# Reading the interface of a minibinder for RusA

The target is a RusA family crossover junction endodeoxyribonuclease from Pseudomonadota: MITFEIPGDPVAKARPRAAMVGGHARLYTPAKTEKYEARVAVFGQQAMAGCPAFTGPVALSVTALFSIPPSWPKKRQAAARAGTELHTKKPDLDNVIKAIKDGLNGIVWADDSQVAVLRECRKAYSDKPRVIVHVESALAQCEGQGELLGALLA

The starting design is a 66-residue minibinder: MSEKEKVRVFLYMYKNGFIDLDEEIEEALRGMSSEDVLRLAKRYLKRNGLEEKFKANFEEYKSFLQ

Co-folded model of the target and the binder:
């Protein structure tokens, strides 16, 4: 299993946009999203430490930590630090998770379809904005559940 | 890959708009093996269909340094 951090404010996966190229509409990913996914890949590669990518199903956890606005009242800033005020603005958590999954393709796994389980995922605040990522194999953790599921399907 | 070659690979990626460089990225890349740096570059170029162009540029550069 691996756990690592991606320093900086979390960035969400933007939807592809259309542009005219050579008289034809083409879909493309905005530059901000592409650059963030490259950043994700750097820290993911560092965390793998030369180990081969996961080959089976994986469980993914993502904690997105946004900057605490300095303009907030001190009481509100304290609530953000304590985790009692969670992040409820854009970007959406699922779009942050999508950016992480796409950024780790070819690094932590071959394809993000291998992410069969999402565990703890949340948006919150921190004085040190970052994304905390945890990846582990889902095979060993599902042995007892796999036996139950196999009995139900028989 | 030497530190000089790692810098040149990331300048190629930066100039093509693939990545923004900051102190945290630079620190992480300096600590990586040459193999891991090449794996990162290859991933991005493969996703954008530029792998053969990068290999040609990088091969020429390596040959010049030998």

The site centers on a target helix running through Lys35, Ala38, Arg39, Val42, Phe43 and Gln46, with Pro7 and the loop around Asn105 nearby. Every structure and binding effect described here comes from computation rather than experiment. All mutations are in the binder.

## 1. Arg43Phe

Arg43, in helix 3, hydrogen-bonds to the backbone of target Asn105 and touches Ile107. Can an aromatic ring take its place?

The candidate is predicted to bind worse. Phe43 rests against Asn105 but cannot donate the hydrogen bond, a likely reason to prefer arginine.

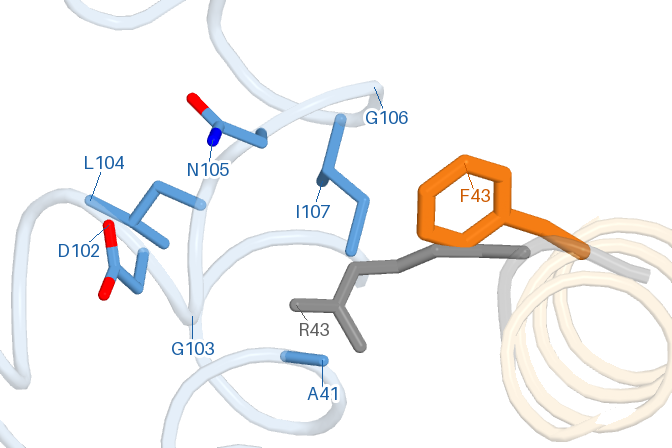
Arg43Phe near target Asn105 and Ile107, with the old side chain gray, the new one orange and target residues blue. In every panel, a dashed line is a polar contact in that particular model; the text follows the consensus of the predictions, so the two can differ.

## 2. Ile25Phe/Ala28His

In helix 2, Ile25 lies against target Arg39, Val42 and Phe43, and Ala28 also meets Phe43. What happens when both become rings?

The candidate ranks far lower, with no reliable placement on the target. Crowding is plausible, though either mutation could be responsible.

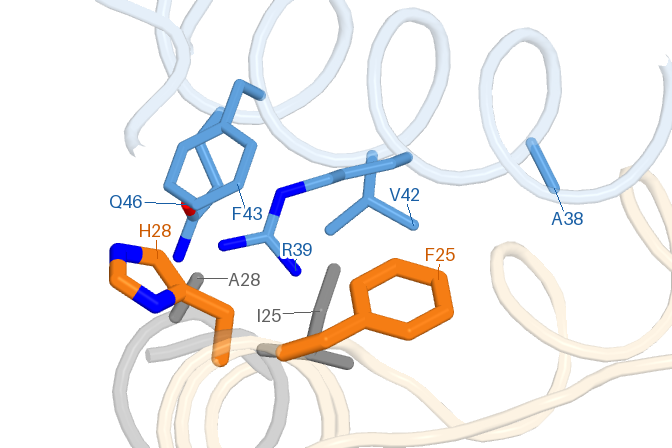
Ile25Phe/Ala28His near target Arg39, Val42 and Phe43.

## 3. Phe18Tyr/Tyr44Leu

Loop residue Phe18 grazes target Glu34, Lys35 and Ala38, while Tyr44 in helix 3 sits against Ala38. How does this pair fare?

It is predicted to boost binding and becomes the running best. Both new residues keep the old contacts. Binder Asp36 gains a hydrogen bond to the backbone of target Gly50, while binder Met32 loses Val42. Leucine may fit the small, nonpolar Ala38 more neatly, but the credit cannot be divided.

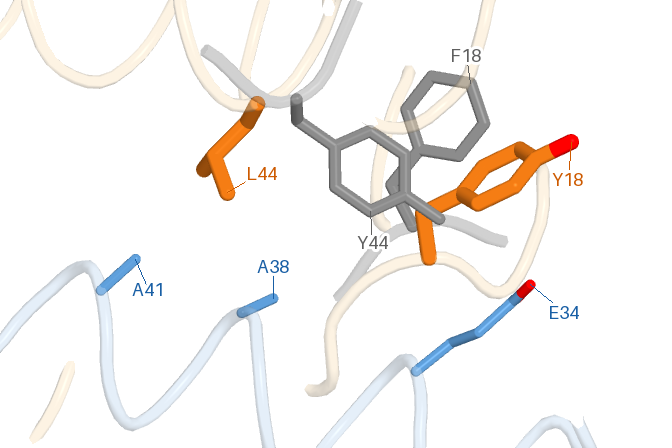
Phe18Tyr/Tyr44Leu near target Glu34, Ala38 and Ala41.

## 4. Leu40Met

Leu40, in helix 3, nestles against target Ala41, Val42 and Gln45. Does a longer, unbranched side chain suit this spot?

The candidate is expected to be a weaker binder. Met40 keeps those partners and binder Leu44 even reaches target Ala41, so the contacts do not explain the drop. Methionine's flexibility may be a cost.

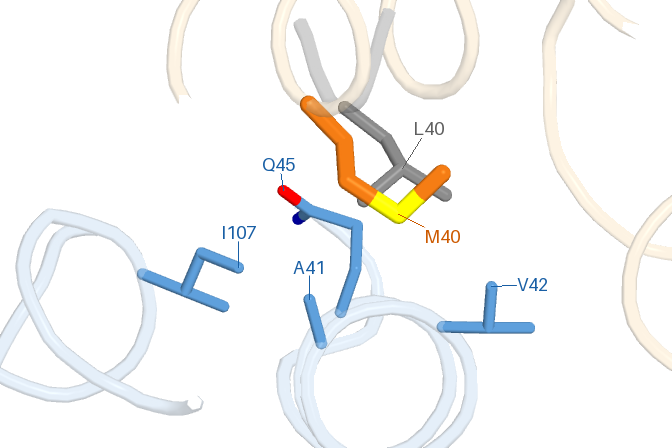
Leu40Met near target Ala41, Val42 and Gln45.

## 5. Glu24Ala/Met32His

Glu24, in helix 2, touches target Pro7 and forms a salt bridge with Arg39. Loop residue Met32 lies along target Gln45 and Gln46. What do alanine and histidine do here?

They are predicted to diminish binding sharply, leaving no dependable model of the complex. Losing the acid, replacing the pliable methionine, or both could matter.

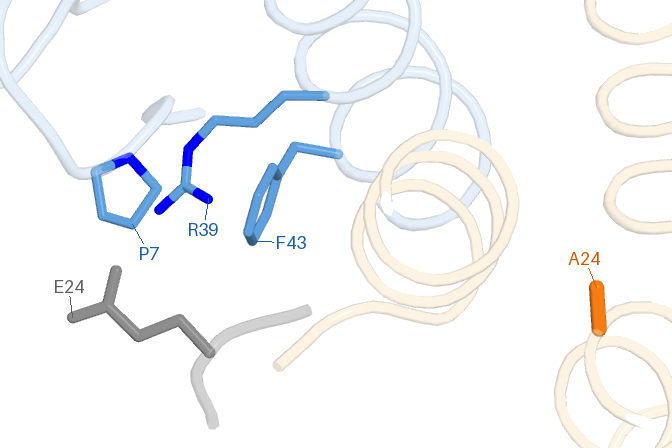
Glu24Ala near target Pro7, Arg39 and Phe43, with the variant laid onto the earlier design's pose.

## 6. Leu40Val/Arg47Leu

Leu40 covers target Ala41, Val42 and Gln45. Arg47, further along helix 3, pairs with target Glu37 and hydrogen-bonds to the Gly103 backbone. Will shorter, nonpolar residues serve?

This candidate ranks lower. Val40 no longer reaches Ala41, and Leu47 makes no lasting contact. Binder Arg39 picks up target Gln45, but binder Arg43 loses Gly106. Reduced reach and the missing salt bridge may both contribute.

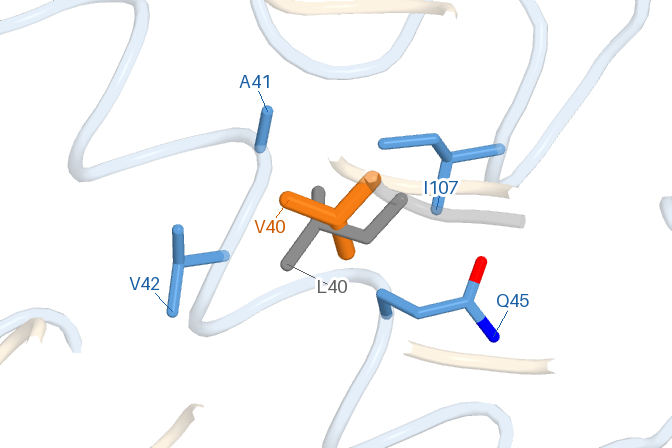
Leu40Val near target Ala41, Val42 and Gln45.

## 7. Ile25Leu/Met32Tyr

Ile25 contacts target Arg39, Val42 and Phe43, and Met32 contacts Gln45 and Gln46. What follows from moving a branch in one and adding a ring in the other?

The design is predicted to bind far worse, and its position on the target becomes uncertain. Either new shape could fit poorly against the target helix.

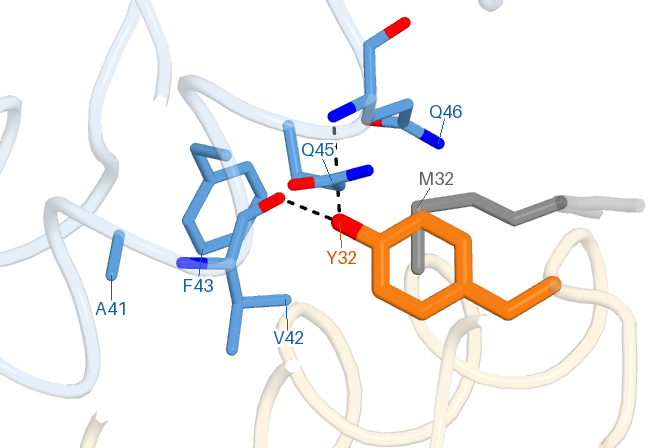
Met32Tyr near target Val42, Gln45 and Gln46.

## 8. Ile19Trp/Ala28Thr

Loop residue Ile19 leans on target Ala38, and Ala28 on Phe43. Does extra bulk help?

The candidate is expected to be a much weaker binder, and no convincing complex emerges. Tryptophan may be too large, or threonine may crowd the target's ring and strain helix 2.

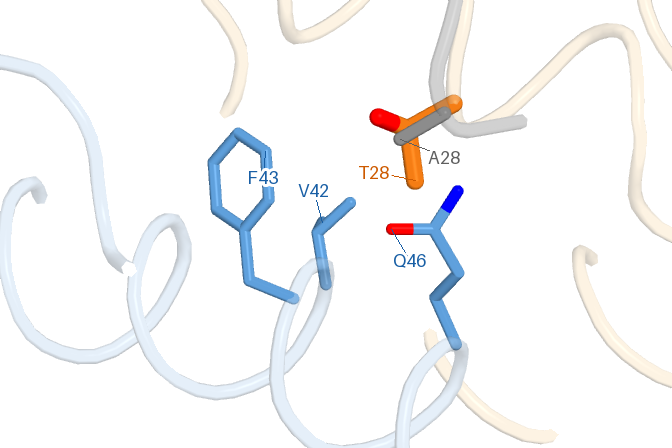
Ala28Thr near target Val42, Phe43 and Gln46.

## 9. Asp20Glu/Ala28Asp

Loop residue Asp20 forms a salt bridge with target Lys35, while Ala28 faces Phe43. How do a longer acid and an added one compare?

They rank far lower, with no trustworthy binding arrangement. Glutamate keeps the charge, so an acid beside the nonpolar Phe43 is the likelier culprit, although neither mutation is tested alone.

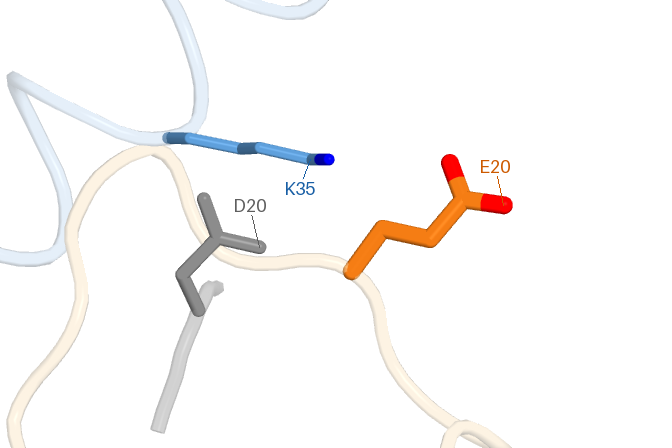
Asp20Glu near target Lys35, with the variant laid onto the earlier design's pose.

## 10. Asp20Ile/Glu24Tyr

Asp20 pairs with target Lys35, and Glu24 sits by Pro7 and Arg39. Can uncharged side chains stand in for both?

The pair is predicted to diminish binding greatly, and the binder finds no clear placement. Removing two acids probably spoils the match to this positively charged patch.

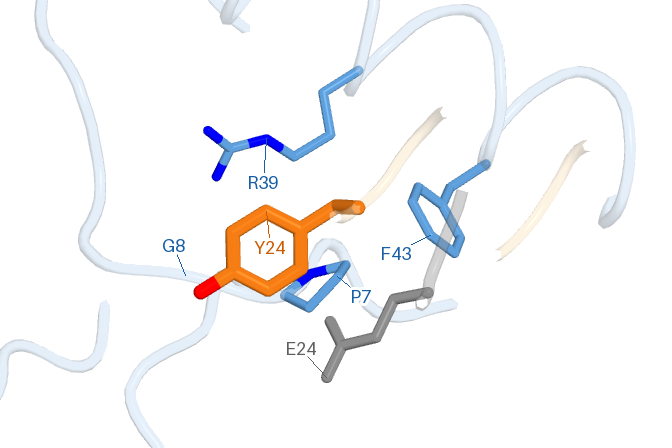
Glu24Tyr near target Pro7, Arg39 and Phe43.

## 11. Leu29Phe/Leu44Thr

Leu29, in helix 2, only brushes target Val42 in the running best, while Leu44 touches Ala38. What if one grows and the other shrinks?

The candidate is predicted to bind worse. Phe29 and binder Met32 now meet target Val42, and binder Arg43 bonds to the Gly103 backbone while losing Gly106. Thr44 has no stable partner, and binder Asp36 lets go of target Gly50. Uncovering Ala38 may outweigh the gains.

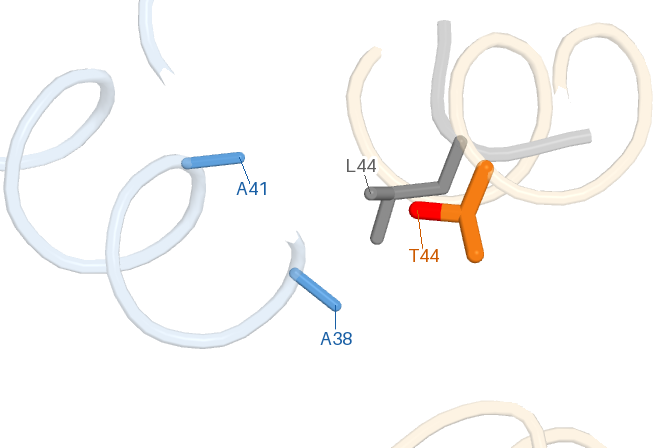
Leu44Thr near target Ala38 and Ala41.

## 12. Met32Val/Leu40Ser

Met32 and Leu40 share target Gln45, with Met32 also reaching Gln46 and Leu40 reaching Ala41 and Val42. What is the effect of trimming both?

A much weaker binder is expected, with no credible docked structure. The shorter side chains probably leave gaps, and serine offers little nonpolar surface.

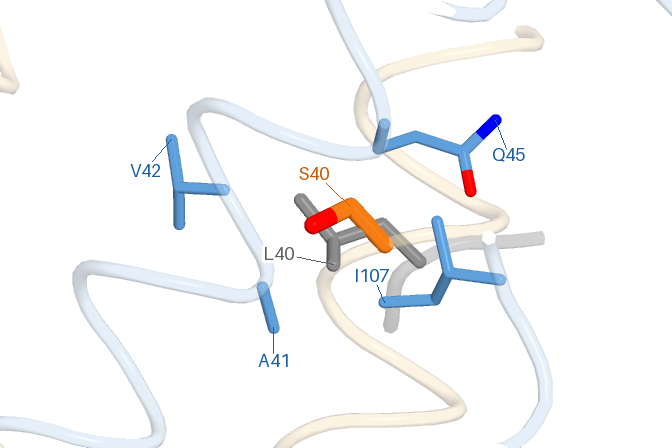
Leu40Ser near target Ala41, Val42 and Gln45.

## 13. Lys15Ala

Lys15, in helix 1, has no persistent contact with the target. Does replacing it matter?

The candidate ranks higher and becomes the running best. Ala15 has no target partner either, so contacts offer no explanation. Alanine may steady the helix, or removing a positive charge may help indirectly.

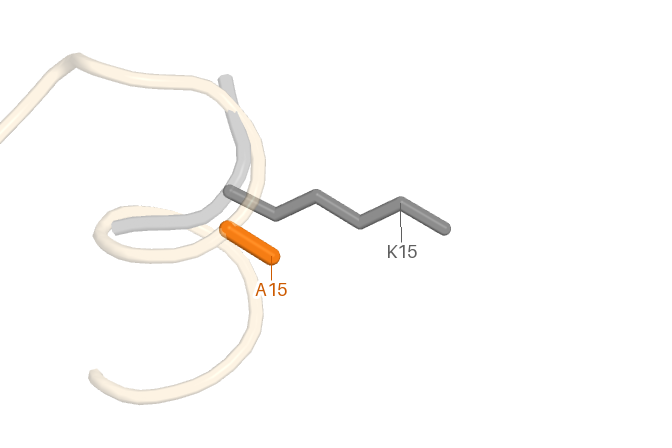
Lys15Ala, with no target residue close enough to be drawn.

## 14. Glu24Ile/Arg47Val

In the running best, Glu24 touches target Pro7, and Arg47 forms a salt bridge with Glu37. How do two branched, nonpolar residues perform?

The design is predicted to bind far worse, and the complex cannot be modelled with confidence. The lost salt bridge may contribute, as may the poorer fit of these residues in helices.

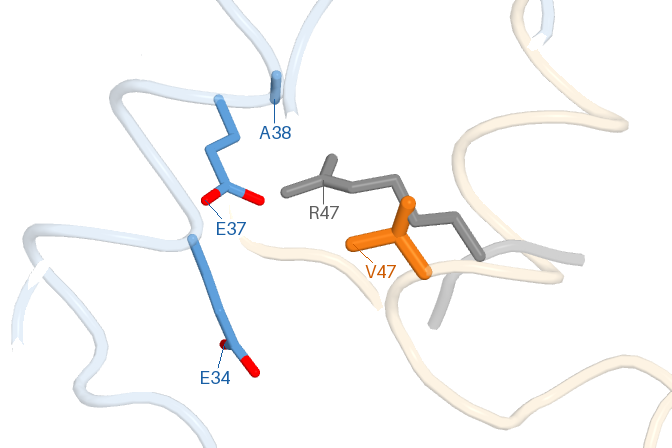
Arg47Val near target Glu34, Glu37 and Ala38.

## 15. Ile25Val/Tyr61His

Ile25 sits among target Arg39, Val42 and Phe43, whereas Tyr61 in helix 4 makes no regular contact. What comes of making both smaller?

The candidate is expected to be a stronger binder and takes over as the running best. Val25 keeps the same partners, and His61 remains off the interface. Valine may ease a tight fit while retaining isoleucine's branching near the backbone, but His61 could also contribute.

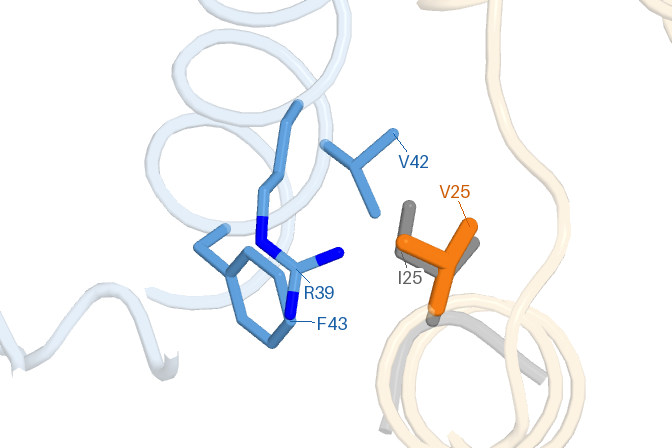
Ile25Val near target Arg39, Val42 and Phe43.

## 16. Ile19Leu/Arg43Ile

Ile19 touches target Ala38. Arg43 bonds to the backbone of target Asn105 and lies against Gly106 and Ile107. Are leucine and isoleucine suitable substitutes?

This pair ranks lower. Leu19 still meets Ala38, but Ile43 retains only Ile107. Binder Arg47 loses its salt bridge to target Glu37, and binder Arg39 leaves Gln45. As with Phe43 in the first candidate, the missing hydrogen bond is a likely factor.

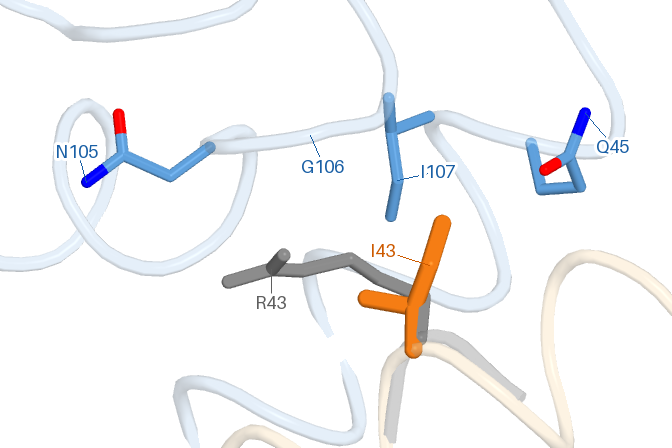
Arg43Ile near target Asn105, Gly106 and Ile107.

## What this target wants

The best design overall is candidate 15, carrying Lys15Ala/Phe18Tyr/Ile25Val/Tyr44Leu/Tyr61His: MSEKEKVRVFLYMYANGYIDLDEEVEEALRGMSSEDVLRLAKRLLKRNGLEEKFKANFEEHKSFLQ

It is predicted to bind far better than the starting design, with a confidently modelled interface.

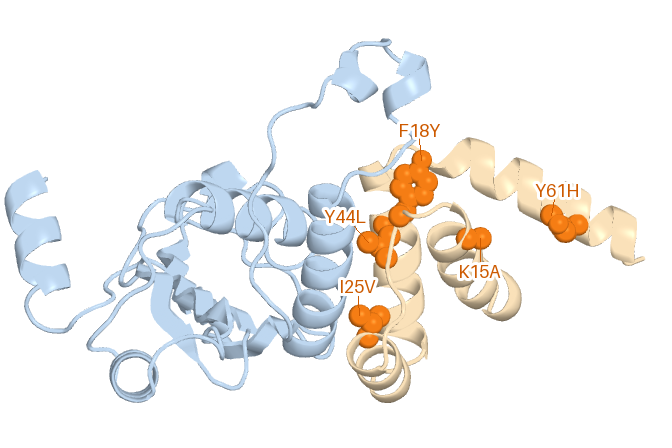
The final complex, with the target pale blue, the binder pale orange and side chains that differ from the start as orange spheres.

The predictions favor a snug, nonpolar center. Binder Val25, Ala28, Leu29 and Leu40 cover target Ala41, Val42 and Phe43, while binder Ile19 and Leu44 meet Ala38. Binder Met32 extends along target Gln45 and Gln46.

Around that center, they favor matched charges and backbone hydrogen bonds. Binder Asp20 and Asp22 pair with target Lys35 and Arg39, with binder Glu24 nearby at Pro7. Binder Arg47 pairs with target Glu37, and binder Arg43 and Asp36 bond to the backbones of Asn105 and Gly50.

They disfavor nonpolar replacements for Arg43 and Arg47, removing the acids at 20 and 24, rings at 25, anything tried in place of Ala28, Met32 or Leu40, and a short polar residue at 44. Most of these warnings rest on paired mutations, so the firmest are against Arg43Phe and Leu40Met, each tested alone.